The starting design is an antibody Fv that sits across several strands and neighbouring loops of a DUF6916 domain-containing protein from Xanthomonadales.

Target sequence: MNIAIHEISADTFANLGDGTIDIARADGSRLSLRLHGVSPLGAHGPRPVPPFSAILIAPDGTQLAQGVYALEHPTLGQLELFLVPIAPKDGQPAYEIVFN

Starting Fv: VH: DVQLQESGPSLVKPSQTLSLTCSVTGDSIDDYPWSWIRKFPGNRLEYMGYVYYFGITNYNPSLKSRISITRDTSKNQYYLDLNSVTTEDTATYYCANVTRDYWGQGTLVTVSA VL: DIVLTQSPATLSVTPGNSVSLSCRASQSEVSLFHWYQQKSHESPRLLIKATSIRLSGIPSRFSGSGSGTDFTLSINSVETEDFGMYFCQQLSSSPWTFGGGTKLEIK

A model of the two together, with the target as the first chain:
């Protein structure tokens, strides 16, 4: 049903089929994000899955505060993840999720 | 390695503005949010707010009428201004990046007549 | 605001013994919850994120658990380097709030 946060890897995001994941908002609206890329965050740690960050691109005009959002994908289910607004990528609004 | 360092006065009089600088080395402040957090005597921590690209801010509502967080990307610094201080604003002030667990060493600011 | 209540306020322990630190949230849905350590004259250090995920470099004697309103930090076989303050934090609801802290001290 839903993947556990500690099981999420860089490959989880690389295997998103169409490369998108949606934010489901409390008002029923949805916002589609596209994977821009993933990056390792460090080489050393006791975690079974190496730490990484995922960069997501939002539609023009998107402005989300730093915080927890409900993300949905047909194969991953629902996830509550902390999104960090970052500098735009290719002129588009961008967000980071840090997995550590 | 990334380092954050707070600077500013250690003593501020009531009703004045408390102004602090966070100098960041080893990373750019341009790309993601940077925060101010304070620790009161008695060990209570308070998240004050953050600033991110284009100078957009998010503030703790308890401080919204008095707080301003700004940045200067050319100096790789960001700033805290807290207006109309009272003795209850005496605290150790930290600049921080909460996602990456970066913290400055903290600076004690005493508000006293 | 979500209020986090930590107990006990002070916990005295002999090195080698195990302890549990409690943090209780005033609201039942806390989806993001962290534990910090702050030793004397140091900045806070994140130990556990998202309830139970140990950060890189944190000893395996630290573990986190909990759900709903009740969260626990456990330290198995406390070492002398572990003495100091421990804080919980929620990031589920703005403003993000911290607990009042538990002081872990030598018995």
């Amino acid at each position: 049903m839903n993947i556990a946060i500690h099981e999420i890897s860089a490959d989880t995001f690389a295997n998103l089929g169409d490369g998108t994941i949606d934010i489901a908002r409390a008002d029923g609206s949805r916002l589609s994000l596209r994977l821009h890329g993933v990056s390792p965050l460090g080489a050393h740690g006791p975690r079974p899955v190496p730490p990484f960050s995922a960069i997501l691109i939002a539609p023009d005009g998107t402005q989300l505060a730093q915080g927890v959002y409900a993300l949905e994908h047909p194969t991953l289910g629902q996830l509550e993840l902390f999104l960090v607004p970052i500098a735009p990528k290719d002129g588009q609004p961008a967000y980071e999720i840090v997995f550590n | 390695d990334v380092q954050l360092q707070e600077s500013g006065p250690s003593l501020v009089k009531p009703s004045q503005t408390l102004s602090l600088t966070c100098s960041v080395t080893g990373d750019s402040i341009d790309d993601y949010p940077w925060s101010w957090i304070r620790k009161f005597p008695g060990n209570r921590l308070e998240y004050m707010g953050y600033v991110y690209y284009f100078g957009i801010t998010n503030y703790n509502p308890s401080l919204k009428s008095r707080i301003s967080i700004t940045r200067d990307t050319s100096k790789n610094q960001y700033y805290l201004d807290l207006n109309s201080v009272t003795t209850e604003d005496t605290a150790t002030y930290y600049c921080a990046n909460v996602t990456r667990d970066y913290w400055g060493q903290g600076t004690l600011v005493t508000v006293s007549a | 605001d979500i209020v986090l209540t930590q107990s006990p306020a002070t916990l005295s322990v002999t090195p080698g013994n195990s302890v549990s630190l409690s943090c209780r949230a005033s609201q039942s849905e806390v989806s993001l919850f962290h534990w910090y350590q702050q030793k004397s004259h140091e900045s806070p250090r994140l130990l556990i994120k998202a309830t139970s995920i140990r950060l890189s470099g944190i000893p395996s004697r630290f573990s986190g658990s909990g759900s709903g309103t009740d969260f626990t930090l456990s330290i198995n076989s406390v070492e002398t380097e572990d003495f100091g303050m421990y804080f919980c934090q929620q990031l589920s609801s703005s403003p993000w709030t911290f607990g009042g802290g538990t002081k872990l001290e030598i018995k």

Numbering runs sequentially along each chain. The heavy chain covers target Gln66 and the stretch from Val84 to Pro88, and makes a salt bridge to target Glu96. The light chain rests on target Phe82 and reaches Glu80 and Asn100. All structures here are models, and every verdict on binding is a computed prediction, not a measurement.

The first mutant combines heavy-chain p.Asp31Tyr and p.Tyr52Lys. The aspartate makes a backbone hydrogen bond with target Ala87, and the tyrosine lies against target Pro85. The predicted outcome is a steep decline, with no reliable pose. Lysine may be too polar for that proline surface, though either replacement could be responsible.

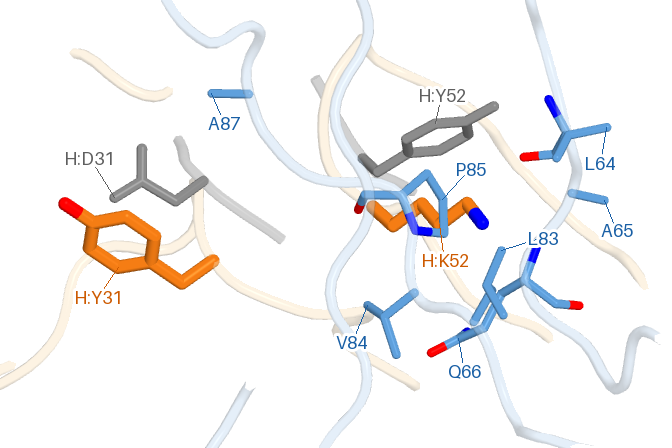
Heavy-chain p.Asp31Tyr and p.Tyr52Lys overlaid on the earlier pose near target Pro85 and Ala87, with old side chains gray, new ones orange and target residues blue. Throughout, dashed lines are the polar contacts of just the one model drawn; the text counts only contacts that most of the models share.

Heavy-chain p.Asp31Asn alters the same Ala87 contact, while light-chain p.Lys49Phe replaces a framework lysine lying against target Asn100. In the model, this Fv appears to bind more tightly, and it becomes the baseline. The asparagine only grazes target Ile86 and Ala87, the phenylalanine keeps the Asn100 contact, and light-chain Ile53 now meets target His6. Removing charges from the interface may make it cheaper to bury.

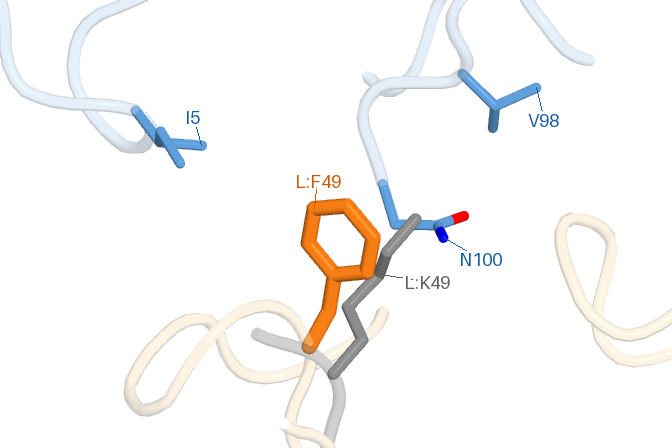
Light-chain p.Lys49Phe beside target Ile5, Val98 and Asn100.

Next come heavy-chain p.Tyr32Arg and p.Thr99Ser. In the baseline, the tyrosine merely brushes target Val84, Pro85, Ile86 and Glu96, while the threonine sits against target Phe82, Val84 and Val98. The pair seems to help predicted binding, so both carry forward. The serine makes only light contact, but the arginine forms a second salt bridge to Glu96, plausibly the source of the gain.

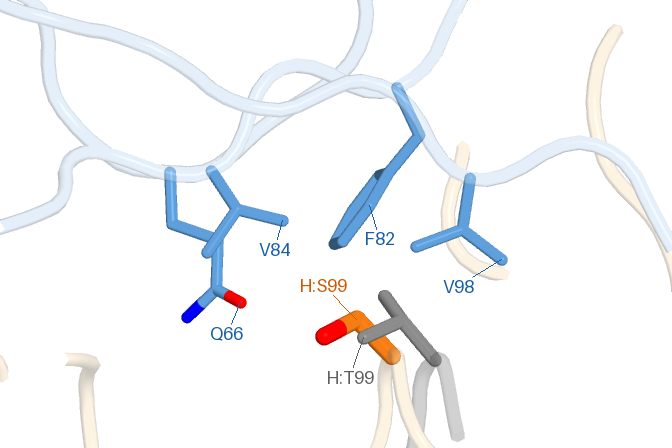
Heavy-chain p.Thr99Ser among target Gln66, Phe82, Val84 and Val98.

Heavy-chain p.Tyr50Phe changes a residue that both leans on target Gln66 and hydrogen-bonds to its backbone. It comes with light-chain p.Phe49Val, at the Asn100 contact. The target is predicted to be engaged far worse than by the baseline, and no dependable pose emerges. Losing the tyrosine's hydroxyl and shrinking the light-chain ring could both matter.

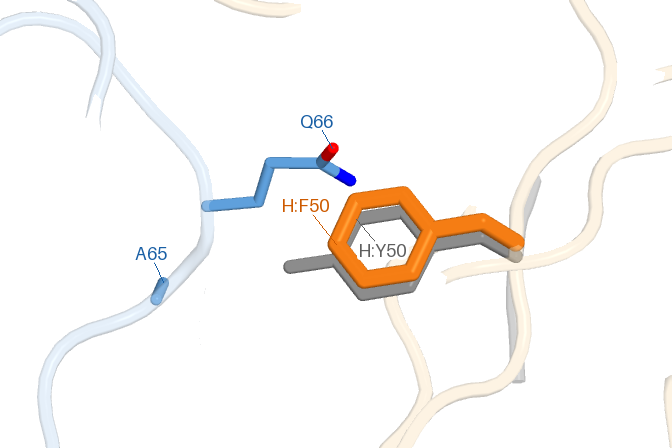
Heavy-chain p.Tyr50Phe overlaid on the earlier pose beside target Ala65 and Gln66.

Heavy-chain p.Tyr53Trp enlarges a ring resting on target Ala87 and Pro88, and light-chain p.Phe49Asn puts an amide at the Asn100 contact. The computed result is a decline. The tryptophan keeps its neighbours and adds a hydrogen bond to the backbone of target Ile86, and heavy-chain Ser99 settles against target Phe82. The asparagine, however, hardly reaches Asn100, and that lost packing may outweigh the gains.

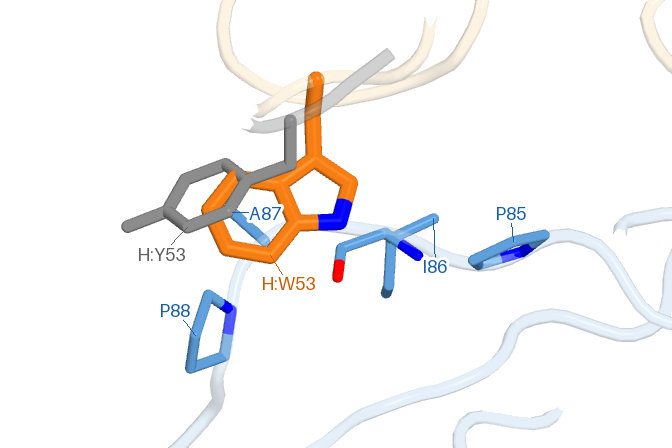
Heavy-chain p.Tyr53Trp against target Pro85, Ile86, Ala87 and Pro88.

Light-chain p.Phe49Lys restores the original residue beside target Asn100, and light-chain p.Trp96Thr removes a ring covering target Gln66 and Phe82. This mutant is modelled as binding much less tightly. The lysine hydrogen-bonds to target Asn100 and the Val98 backbone, but the threonine finds no stable contact, and heavy-chain Pro33 loses Gln66. Since the starting design accommodates that lysine, the missing tryptophan is the stronger suspect.

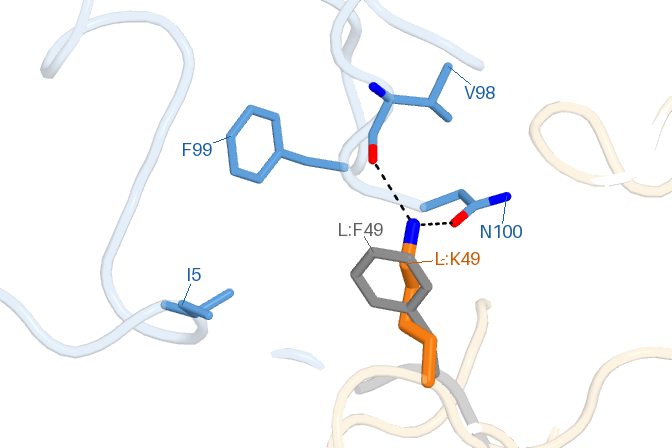
Light-chain p.Phe49Lys near target Val98, Phe99 and Asn100.

Heavy-chain p.Tyr50Gln and p.Arg100Ile replace the partners of target Gln66 and Glu96, respectively. Together they seem to hurt predicted binding badly, leaving the pose uncertain. Isoleucine cannot form a salt bridge, and glutamine probably cannot reproduce the ring's reach and packing.

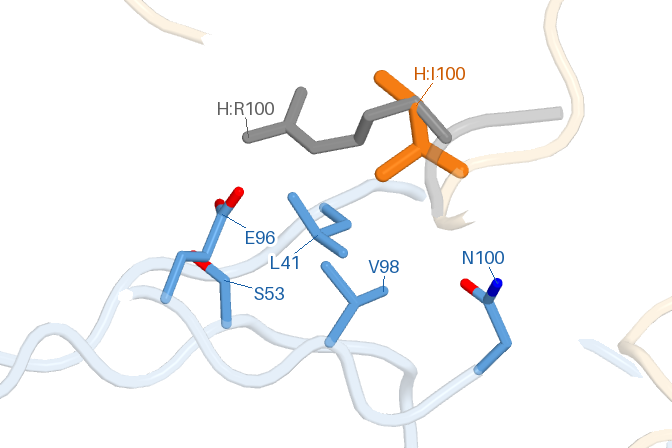
Heavy-chain p.Arg100Ile near target Leu41, Glu96 and Val98.

Heavy-chain p.Arg100Asn changes the same Glu96 partner, alongside light-chain p.Leu55Arg, where the leucine touches target Asn100. Modelled engagement is far poorer than the baseline's, without a trustworthy pose. A short, neutral amide is likely a poor substitute at Glu96, and the new arginine may also crowd its site.

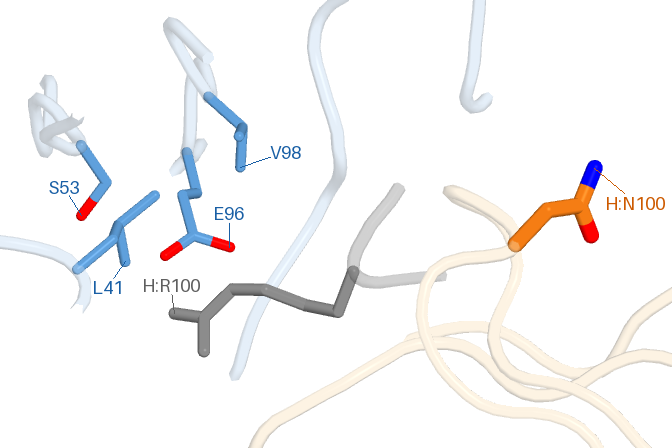
Heavy-chain p.Arg100Asn overlaid on the earlier pose near target Glu96 and Val98.

Heavy-chain p.Asn31Asp reverts a residue whose backbone bonds to target Ala87 in the current baseline. Heavy-chain p.Pro33Ala trims a ring nestled against target Gln66, Val84 and Pro85. The prediction is a large decline. Both new residues make only glancing contacts, the aspartate near Ala87 and the alanine near Gln66 and Val84. The proline probably supplies both packing and loop rigidity, though its effect is not isolated.

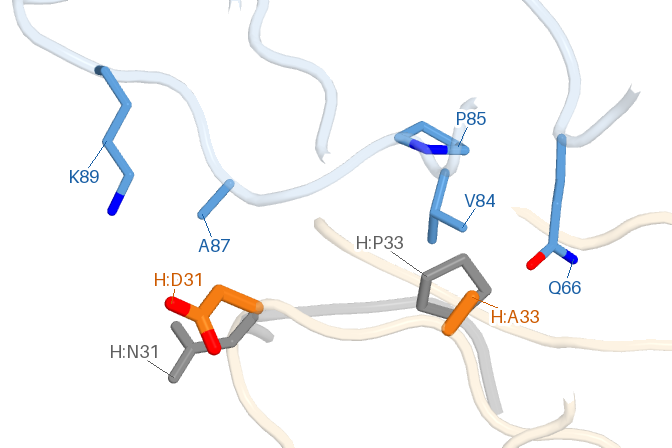
Heavy-chain p.Asn31Asp and p.Pro33Ala near target Gln66, Val84, Pro85 and Ala87.

Heavy-chain p.Tyr52Met changes the residue on target Pro85, and light-chain p.Leu55Thr changes one on target Asn100. The Fv is predicted to bind more tightly, making this the new baseline. Both contacts survive, and others appear: heavy-chain Ser99 makes a backbone hydrogen bond to Asn100, heavy-chain Arg100 leans on target Val98, and light-chain Phe49 reaches target Phe99. The slimmer side chains may let the Fv settle closer.

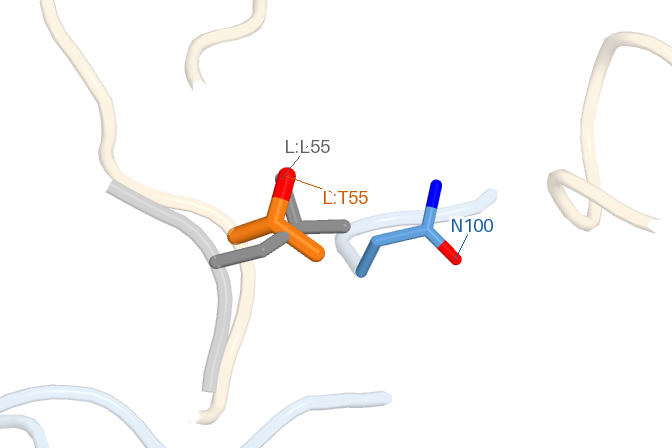
Light-chain p.Leu55Thr beside target Asn100.

Heavy-chain p.Pro33Lys replaces the proline on target Gln66, Val84 and Pro85, while light-chain p.Leu32Tyr replaces a leucine on target Val68 and Phe82. This seems very damaging to predicted binding, and the model finds no convincing pose. Both residues grow, so crowding of snug, largely nonpolar sites is a reasonable guess.

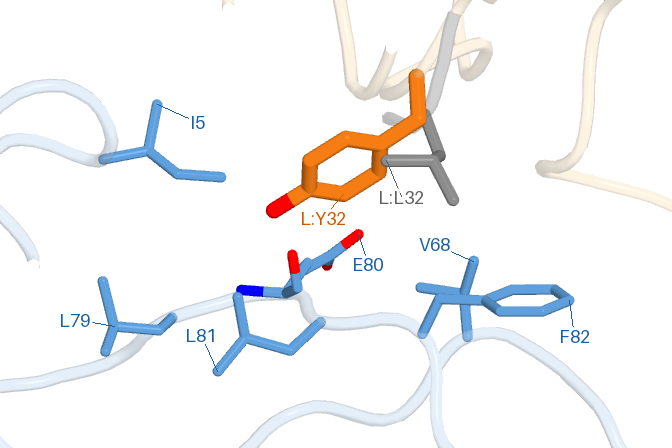
Light-chain p.Leu32Tyr overlaid on the earlier pose near target Val68, Glu80 and Phe82.

Heavy-chain p.Arg32Glu reverses a charge paired with target Glu96, and light-chain p.Ser31Ala removes a hydroxyl at the hydrogen bond to target Glu80. Computed engagement falls far below the baseline's, with the pose unresolved. The glutamate would be expected to repel Glu96, and alanine has no side-chain donor for Glu80.

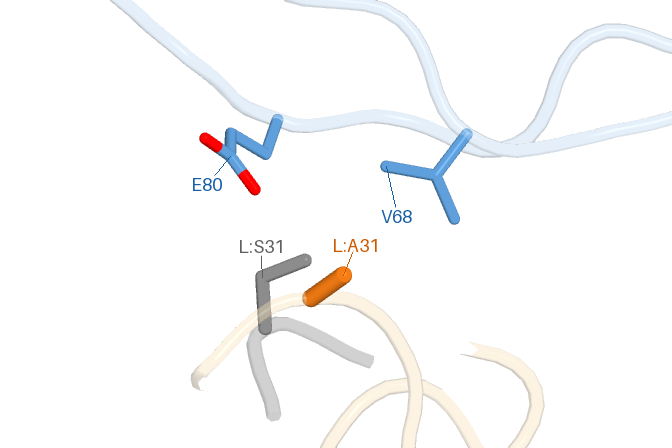
Light-chain p.Ser31Ala overlaid on the earlier pose near target Val68 and Glu80.

Heavy-chain p.Tyr50Leu at the Gln66 contact is paired with light-chain p.Ile53Leu, where the isoleucine lies against target Ile5, His6 and Phe99. The predicted outcome is a sharp drop, and no firm pose results. Leucine cannot make the tyrosine's hydrogen bond, which may matter more than the subtle light-chain change.

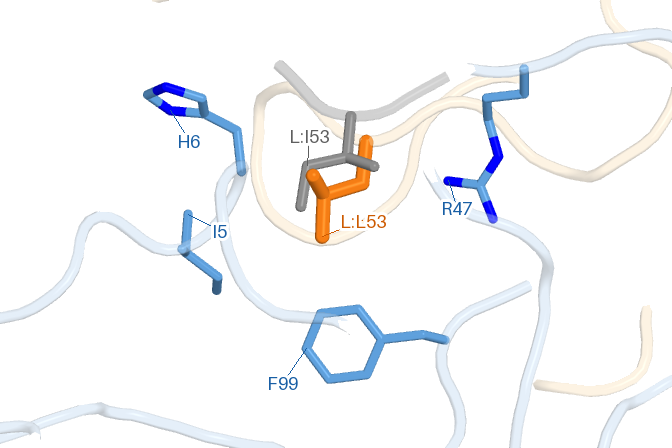
Light-chain p.Ile53Leu overlaid on the earlier pose near target Ile5, His6 and Phe99.

The same light-chain p.Ile53Leu now accompanies heavy-chain p.Arg100Ala, which removes the arginine touching target Glu96 and Val98. Binding appears much weaker in the model, again without a credible pose. The lost salt bridge could explain it, but the leucine is never tested alone and cannot be assumed harmless.

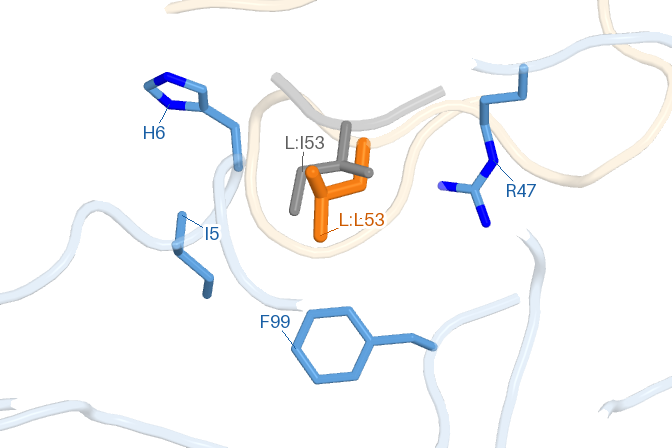
Light-chain p.Ile53Leu in this mutant, overlaid on the earlier pose near target Ile5, His6, Arg47 and Phe99.

Heavy-chain p.Tyr50Asn and light-chain p.Ser31Asp change the hydrogen-bond partners of target Gln66 and Glu80, respectively. They seem to hurt predicted binding severely, and placement is uncertain. Asparagine is probably too short to stand in for tyrosine, while aspartate would put one acid beside another.

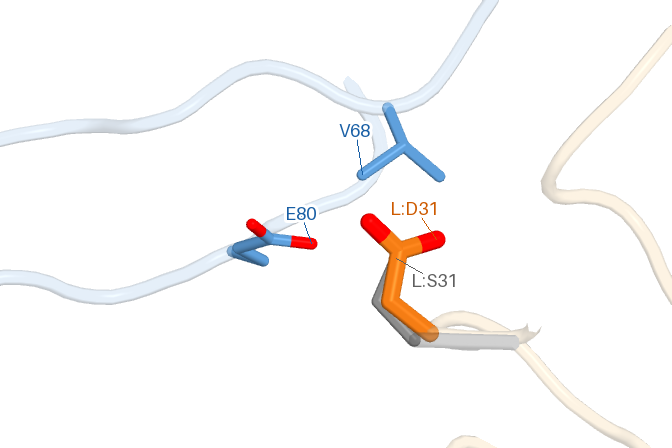
Light-chain p.Ser31Asp overlaid on the earlier pose near target Val68 and Glu80.

Heavy-chain p.Tyr53Leu replaces a ring now spanning target Pro85 to Pro88. Light-chain p.Ser56Val replaces a serine that touches target Pro51 and shares a backbone hydrogen bond with target Asn100. The target is predicted to be engaged far worse than by the baseline. The pose shifts and both new side chains only skim the surface. Heavy-chain Ser99 loses its bond to Asn100, and heavy-chain Arg100 leaves target Val98. The two sites may help hold the Fv in register.

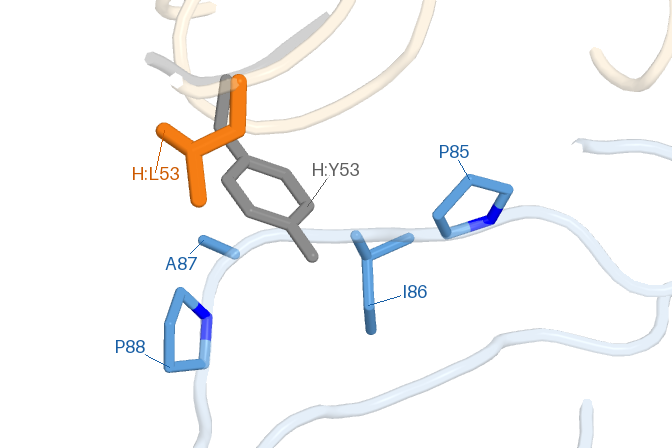
Heavy-chain p.Tyr53Leu beside target Pro85, Ile86, Ala87 and Pro88.

The best design overall carries heavy-chain p.Asp31Asn, p.Tyr32Arg, p.Tyr52Met and p.Thr99Ser, plus light-chain p.Lys49Phe and p.Leu55Thr. It is predicted to bind far better than the starting Fv, with a confidently modelled interface.

Final Fv: VH: DVQLQESGPSLVKPSQTLSLTCSVTGDSIDNRPWSWIRKFPGNRLEYMGYVMYFGITNYNPSLKSRISITRDTSKNQYYLDLNSVTTEDTATYYCANVSRDYWGQGTLVTVSA VL: DIVLTQSPATLSVTPGNSVSLSCRASQSEVSLFHWYQQKSHESPRLLIFATSIRTSGIPSRFSGSGSGTDFTLSINSVETEDFGMYFCQQLSSSPWTFGGGTKLEIK

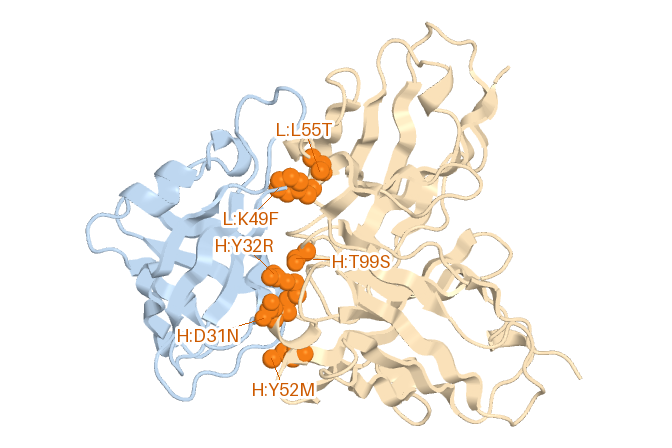
The final complex, with the target pale blue, the Fv pale orange and side chains that differ from the start shown as orange spheres.

Every mutant carries paired replacements, so single-position lessons remain inferences. The predictions favor arginines at heavy-chain 32 and 100 facing target Glu96, tyrosine at heavy-chain 50 for target Gln66, and a small hydrogen-bond donor at light-chain 31 for target Glu80.

Around those polar contacts, they favor close nonpolar packing. Heavy-chain Pro33, Met52 and Tyr53 cover the target's Val84 to Pro88 stretch, while light-chain Leu32, Leu91 and Trp96 surround target Phe82. Light-chain Phe49 and Ile53 meet target Phe99, with compact residues at light-chain 55 and 56 beside target Asn100.

The models argue against acids facing either target glutamate, lysines against target Pro85, and trimming the rings that supply the packing. Extra hydrogen bonds do not appear to compensate when that packing is lost.